# Nanobody variants against an ABM domain-containing protein

Target, an ABM domain-containing protein: MTATNASSGPGFAVLYRWRLHSGSESAFIEAWSKVSGLLRSERGSLGSRLHRGADGLWYSYAQWPSAEARDVAFALGSVDPVASAQMAKAVSERFPEIVLDPVADFMLPMGADGS

Starting nanobody binder, numbered sequentially along its chain: QVQLVESGGGLVQAGGSLRLSCAASGLTDDSYVVAWFRRAPGKEREFVAAIILISGRTYYADSVKGRFTISRDHAKNTVSLQMNSLRPEDTAVYYCAAIRPDIFVGLIDVDGYDYWGQGTRVTVSA

This is the structural model for those sequences.
């Protein structure tokens, strides 16, 4: 059966984790949204979602076609140095990323054209 | 704590070679990127080369590609920069830097790196 070789979805996913300075949440969300949008439009990202965790941390789930695609995008430098600096300023603690290998996907599709 | 100490700088004639070393302690896992930057007299720091520790993938500035090689020695916990075919314009203070990847940090962005060595001077005479 060759159906298990279908890789039409993301081949690589990663979970980023942060603690934010108190009061910096709105600024972080704005800057994160700008960076993430540019990664999707310019650098091959398959999208991401930002979450506030009940544990007080902030989590961004991100999808890429492969680890290599993500590394190439990273090697090109920041998509928006100003927004990147704003994210960095809002963050009080960074945690190691958690690499995820997608193995099954039952997510409902979102609008493909960014609607 | 991540601590980075560069060594191997010196004076060399154009066309010569040098090997720089970065002793990297406190890297608790392979999730780091280690990079070399340089600052020429009167200029800002610029990206030279990087190695992504988890994958071994390397990246180079166009100005050094084919002449410089970045590599890692697990046994000595060092990252090295082999510089061949040196030119006077390679004269600079060379810095080792490290960071964990994040969506707001690019490999070539000097302001994104959290950890820096003190630098080692390389002078290439005509």
């Amino acid at each position: 059966m060759t159906a298990t070789n279908a890789s039409s979805g993301p081949g690589f996913a990663v979970l980023y984790r942060w603690r934010l300075h108190s009061g910096s949440e709105s600024a972080f969300i704005e800057a994160w949204s700008k960076v993430s949008g540019l990664l999707r439009s310019e650098r091959g990202s398959l999208g991401s979602r930002l979450h506030r965790g009940a544990d007080g941390l902030w989590y961004s789930y991100a999808q890429w076609p492969s680890a290599e695609a993500r590394d190439v995008a990273f090697a090109l430098g920041s998509v928006d140095p100003v927004a990147s600096a704003q994210m960095a300023k809002a963050v009080s603690e960074r945690f190691p990323e958690i690499v995820l290998d997608p193995v099954a996907d039952f997510m409902l599709p979102m609008g493909a054209d960014g609607s | 704590q991540v601590q980075l100490v560069e060594s191997g700088g010196g004076l060399v004639q154009a066309g010569g070679s040098l090997r720089l070393s970065c002793a990297a302690s406190g890297l608790t896992d392979d999730s780091y990127v280690v990079a070399w930057f340089r600052r020429a007299p009167g200029k800002e720091r610029e990206f030279v080369a990087a190695i992504i520790l988890i994958s071994g993938r390397t990246y180079y500035a166009d100005s050094v590609k084919g002449r410089f090689t970045i590599s890692r020695d697990h046994a000595k916990n060092t990252v090295s920069l082999q510089m061949n075919s040196l030119r006077p314009e390679d004269t600079a203070v060379y810095y080792c830097a490290a960071i964990r990847p994040d969506i707001f940090v690019g490999l070539i962005d000097v302001d994104g790196y959290d950890y820096w060595g003190q630098g080692t001077r390389v002078t290439v005479s005509a």

All structures are computed models of the complex, and all binding outcomes are predictions drawn from them rather than measurements.

Variant 1. Changing binder Phe104 to Gly and Val105 to Tyr, both in CDR3, makes predicted binding much stronger. Glycine gives up packing against target Trp18, Ser84, Met87, Ala88 and Arg94 but keeps the backbone hydrogen bond to Ser84. The tyrosine rests on target Ser84 and Ala85, whereas valine made only marginal contacts. The loop may fit better with its large ring at 105, although the two effects are not separated. This becomes the working design.

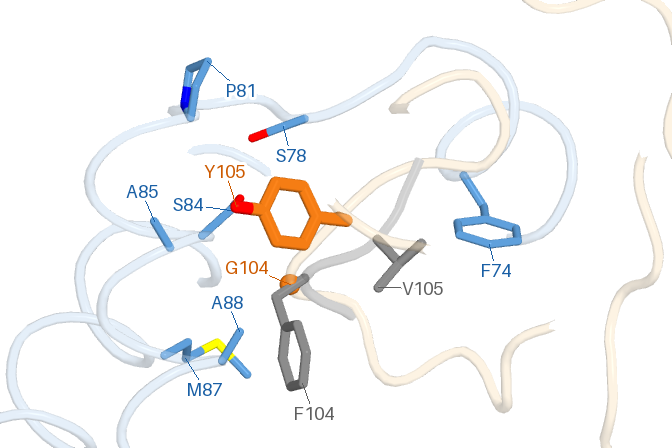
Phe104 to Gly and Val105 to Tyr near target Ser84, Ala85, Met87 and Ala88, with old side chains gray, new ones orange and target residues blue. The close-ups each come from a single predicted structure, whose polar contacts are dashed; the text goes by what most predictions agree on, which may be fewer bonds.

Variant 2. Val33 to Ala in CDR1 is predicted to be beneficial. Valine only grazes target Phe74, whereas alanine packs against the ring, and binder Ile52 and Ile99 join it there. The smaller side chain probably lets the ring settle among these nonpolar residues. The change is kept.

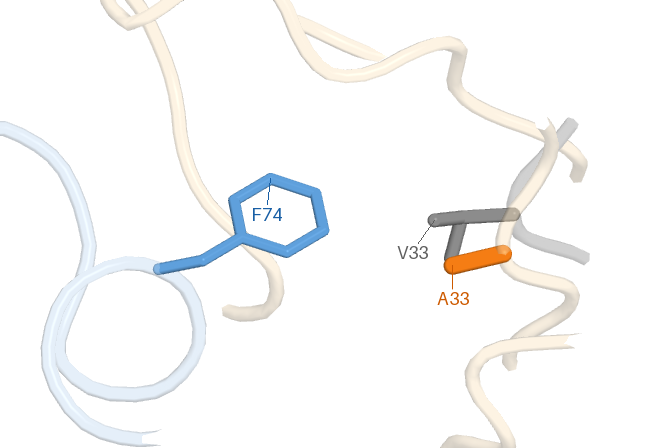
Val33 to Ala beside target Phe74.

Variant 3. With Ala33 to Val and Gly104 to Tyr, predicted affinity is much lower. Valine again makes little contact with target Phe74, and binder Ile52 loses the ring. The tyrosine keeps the backbone bond and adds packing on target Ser84, Met87 and Ala88, so extra contact need not mean a better design. Neither change is kept.

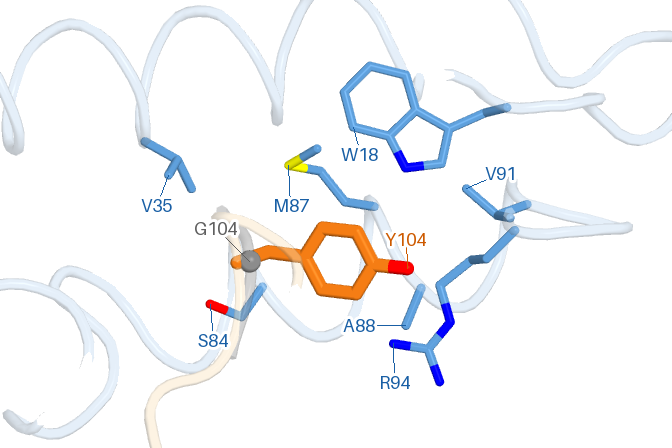
Gly104 to Tyr near target Ser84, Met87 and Ala88.

Variant 4. Asp29 to Val and Ala33 to Leu, both in CDR1, are together predicted to be strongly deleterious. Position 29 loses target Pro96 and position 33 loses target Phe74, while the hydrogen bond from binder Ser55 to target Asp71 also disappears. Leucine may be too bulky here, though either change could contribute. The working design stands.

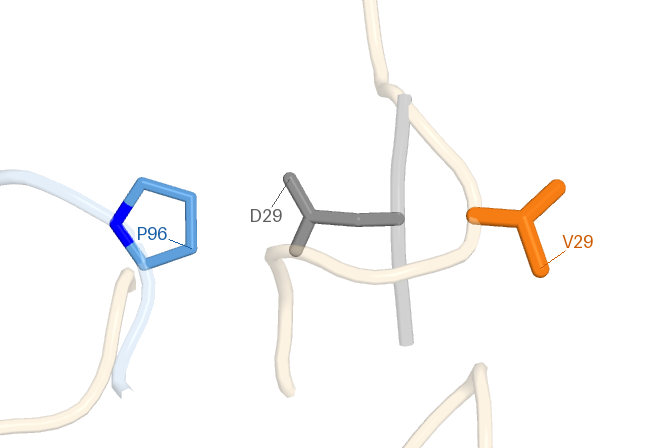
Asp29 to Val beside target Pro96.

Variant 5. Predicted binding is much weaker after Asp102 to Ser and Ile103 to Phe in CDR3. Serine forfeits the aspartate's salt bridge to target Arg94 and hydrogen bond to target Trp18. Phenylalanine occupies the same hydrophobic pocket as isoleucine, formed by target Tyr16, Trp32, Val35, Leu39 and Met87, and also reaches Trp18 and Ser36. Lost polar bonds, crowding of the pocket or both may be responsible, and the pair is dropped.

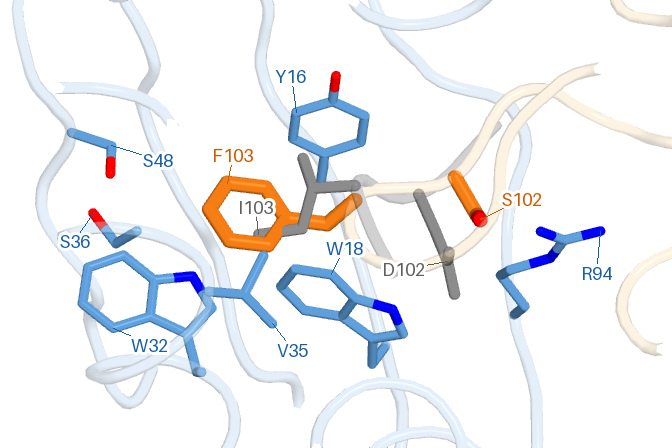
Asp102 to Ser and Ile103 to Phe among target Tyr16, Trp18, Trp32 and Arg94.

Variant 6. Pro101 to Arg in CDR3, combined with Asp102 to Ser, is predicted to be neutral. Serine again loses the bonds to target Trp18 and Arg94. Arginine retains the proline's contact with target Phe74 and forms a salt bridge with target Asp71, though it lies near the like charge of Arg70. The new bridge may offset the lost one. The working design is unchanged.

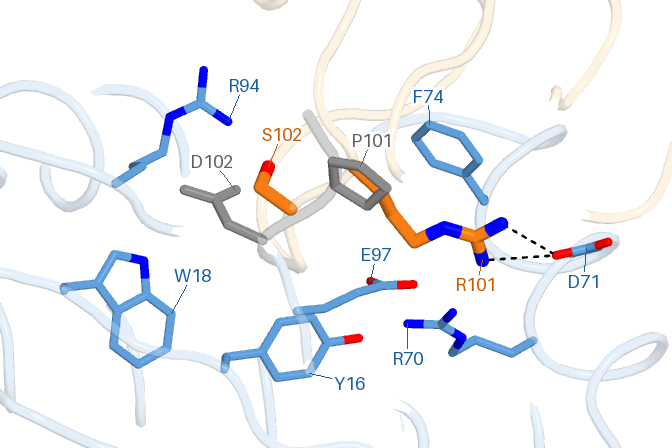
Pro101 to Arg and Asp102 to Ser near target Trp18, Arg70, Asp71, Phe74 and Arg94.

Variant 7. Ile54 to Arg in CDR2 and Arg100 to Leu in CDR3 give higher predicted affinity. Isoleucine scarcely reaches target Glu97 and Val99, whereas arginine forms a salt bridge with the first and lies against the second. Leucine preserves the packing on target Arg94, Phe95 and Pro96. The new charge pair is a plausible cause, but removing a positive charge beside Arg94 may also help. Both changes enter the working design.

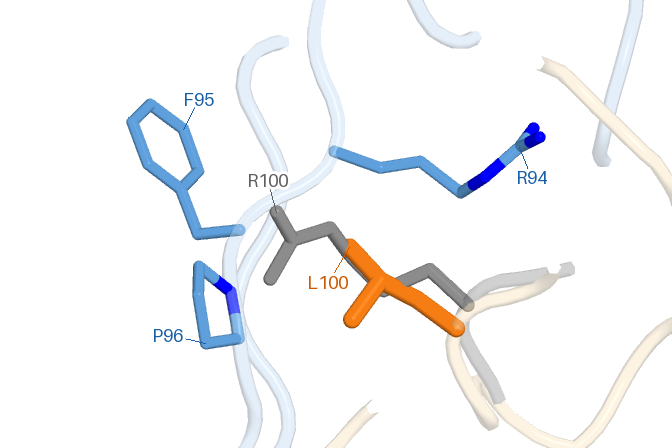
Arg100 to Leu against target Arg94, Phe95 and Pro96.

Variant 8. Ile108 to Val in CDR3 leaves predicted affinity about the same. The shorter side chain loosens its contact with target Leu76 and Gly77, and binder Gly104 loses a backbone hydrogen bond to target Ser78. This part of the interface appears to tolerate a small trim, but isoleucine is retained.

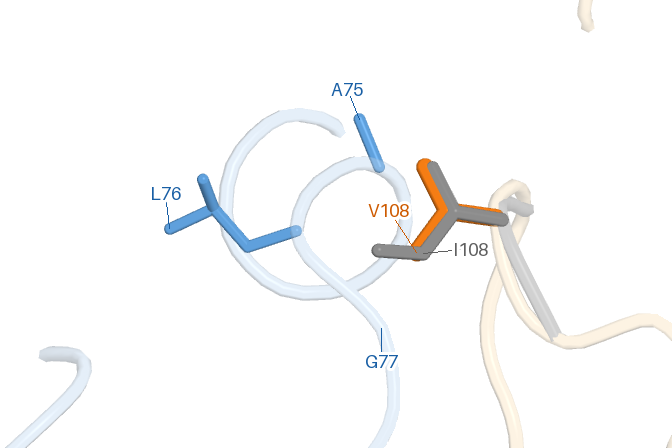
Ile108 to Val near target Ala75, Leu76 and Gly77.

Variant 9. Ala33 to Val, now made alone, weakens predicted binding. Valine does pack on target Phe74 this time, but binder Ile52 loses that ring and binder Ile103 loses target Trp32. The extra bulk seems to disturb the surrounding fit, consistent with variant 2. Alanine stays.

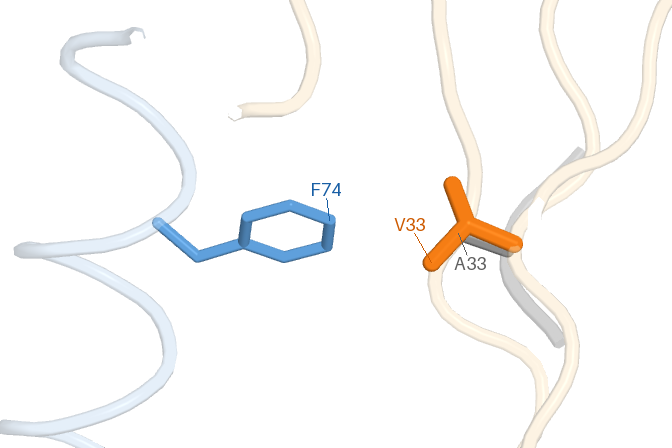
Ala33 to Val beside target Phe74.

Variant 10. When Tyr59 to Arg in CDR2 accompanies Tyr105 to Lys, predicted affinity is far lower. Arginine replaces packing on target Ala75 with a hydrogen bond to its backbone, and nearby binder Arg57 loses its salt bridge to target Asp71. Lysine abandons target Ser84 and Ala85 and lies against Arg94, where the like charges may repel. Both tyrosines are retained.

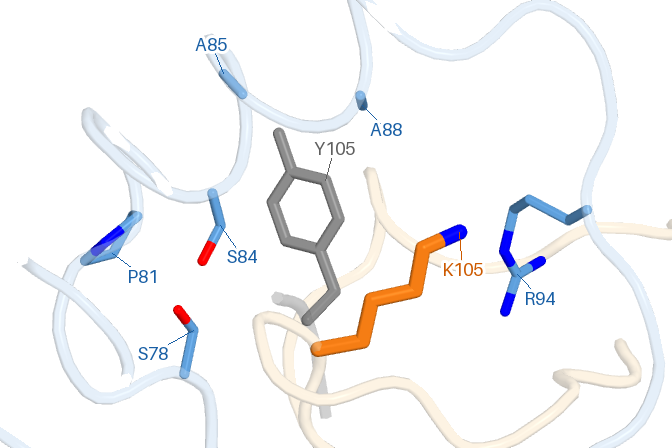
Tyr105 to Lys near target Ser84, Ala85 and Arg94.

Variant 11. The combination of Arg54 to Asn and Tyr59 to Ile is predicted to be deleterious. Short, uncharged asparagine loses the salt bridge to target Glu97 and the contact with Val99, while isoleucine still covers target Ala75. This points to position 54 as the likelier cause without isolating it. The variant is set aside.

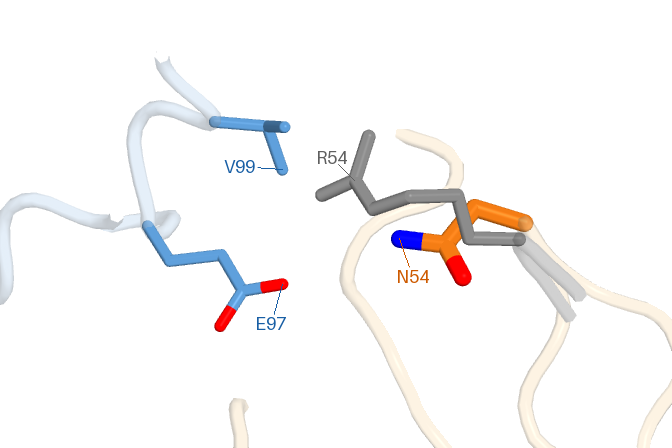
Arg54 to Asn near target Glu97 and Val99.

Variant 12. Pro101 to Trp with Asp102 to Glu lowers predicted affinity. Tryptophan keeps the proline's contacts with target Arg70 and Phe74 and adds Asp71 and Glu97. Glutamate preserves both polar bonds, losing only the packing on target Trp18. The contacts do not readily explain the decline, although proline's rigidity may help shape the loop. Neither change is adopted.

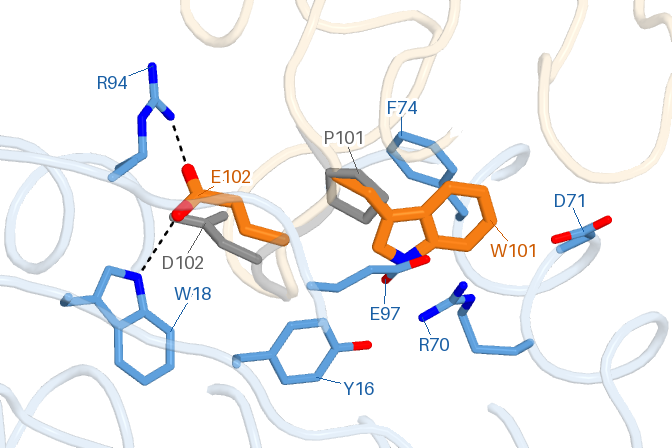
Pro101 to Trp and Asp102 to Glu among target Trp18, Arg70, Phe74, Arg94 and Glu97.

Variant 13. After Tyr105 to Leu and Gly112 to Ala in CDR3, predicted binding is weaker. Leucine lacks the tyrosine's packing on target Ser84 and its hydrogen bond to the Ala85 backbone. Position 112 only brushes target Arg94 in either form. Loss of the tyrosine is the more visible explanation, but replacing glycine could also alter the loop. The working design stands.

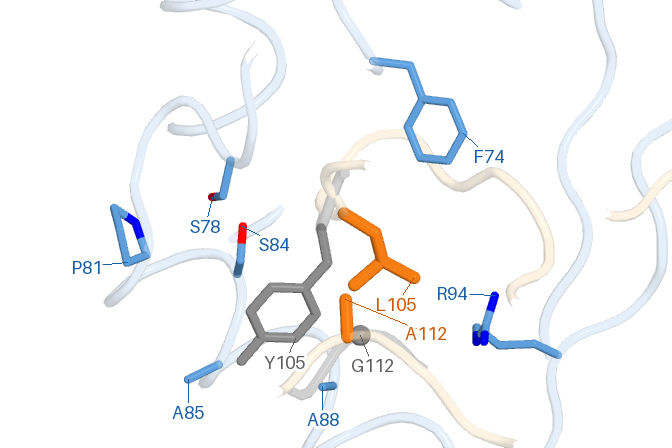
Tyr105 to Leu and Gly112 to Ala with target Phe74, Ser84, Ala85 and Arg94.

Variant 14. Leu107 to Val and Ile108 to Ala in CDR3 together reduce predicted affinity. Valine keeps the backbone hydrogen bond to target Phe74 and the packing on Phe74 and Ala75. Alanine no longer holds target Leu76 or Gly77, and binder Asp109 also slips off Gly77. Trimming 108 beyond valine may go too far, though the smaller residue at 107 could contribute. Both changes are discarded.

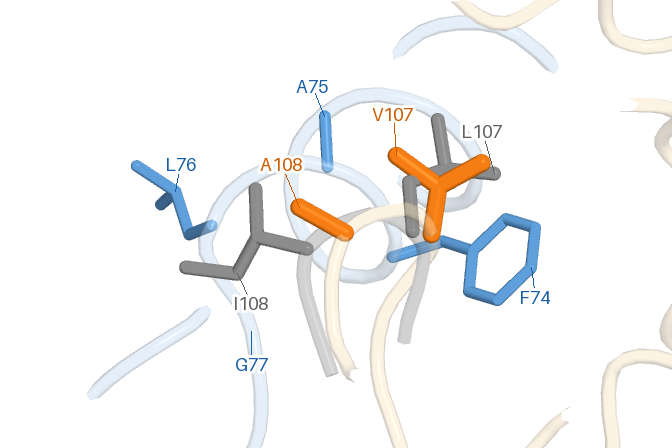
Leu107 to Val and Ile108 to Ala along target Phe74, Ala75, Leu76 and Gly77.

Variant 15. Pro101 to Arg alone is predicted to be strongly deleterious. Proline packs on target Arg70 and Phe74; arginine keeps Phe74 and reaches Tyr16 and Glu97, but sits near Arg70 without the Asp71 salt bridge of variant 6. Binder Ala33 and Ile52 both lose target Phe74. Arginine's effect thus appears to depend on context, since the neutral variant 6 differs at positions 54, 100 and 102. Proline remains.

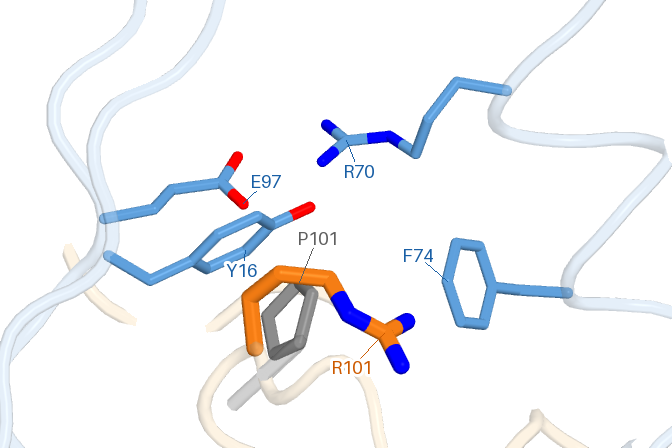
Pro101 to Arg among target Tyr16, Arg70, Phe74 and Glu97.

Variant 16. Tyr59 to Arg with Leu100 to Gly yields much weaker predicted binding. Arginine again trades packing on target Ala75 for a hydrogen bond, and binder Arg57 loses target Glu68. Glycine makes a backbone hydrogen bond to target Arg94 but has no side chain to cover Arg94, Phe95 and Pro96. The new bonds apparently do not repay the lost packing, and neither change is kept.

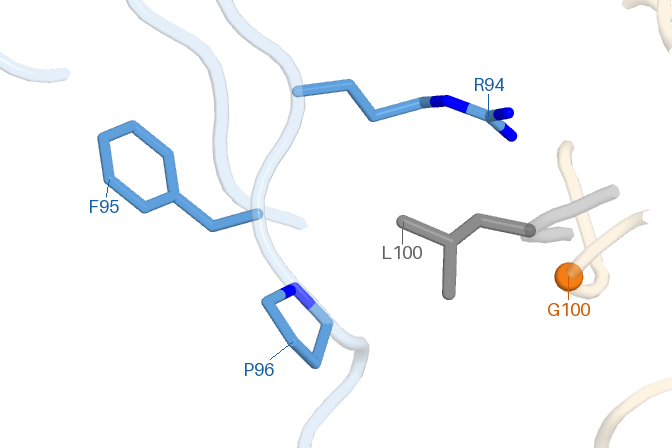
Leu100 to Gly beside target Arg94, Phe95 and Pro96.

The best design is variant 7, with much stronger predicted binding than the start. It carries Val33 to Ala, Ile54 to Arg, Arg100 to Leu, Phe104 to Gly and Val105 to Tyr.

Final sequence: QVQLVESGGGLVQAGGSLRLSCAASGLTDDSYAVAWFRRAPGKEREFVAAIILRSGRTYYADSVKGRFTISRDHAKNTVSLQMNSLRPEDTAVYYCAAILPDIGYGLIDVDGYDYWGQGTRVTVSA

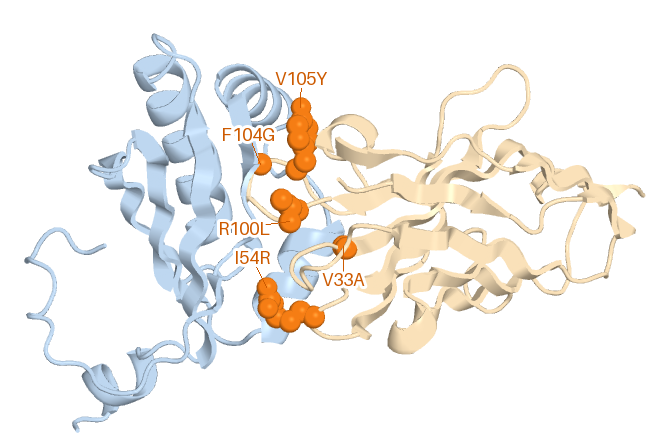
The final complex, with the target pale blue, the binder pale orange and side chains that differ from the start as orange spheres.

The predictions favor a binder that surrounds target Phe74 with closely fitted nonpolar residues: a small alanine at 33, supported by Ile52, Ile99, Pro101 and Leu107. In CDR3 they favor isoleucine at 103 for the hydrophobic pocket, glycine at 104 paired with tyrosine at 105 against the target's Ser84 helix, and isoleucine or valine at 108. Packing by binder Leu100 on target Arg94 through Pro96, and by binder Tyr59 on target Ala75, extends this surface.

The favored charges complement the target's, with binder Arg54 meeting Glu97, binder Arg57 meeting Asp71, and binder Asp102 and Asp114 meeting Arg94. The predictions disfavor larger residues at 33, an aromatic ring at 104, loss of either tyrosine or of the side chain at 100, and uncompensated positive charge near target Arg70 or Arg94. Only positions 33, 101 and 108 are tested singly, so the other preferences rest on paired changes or modeled contacts.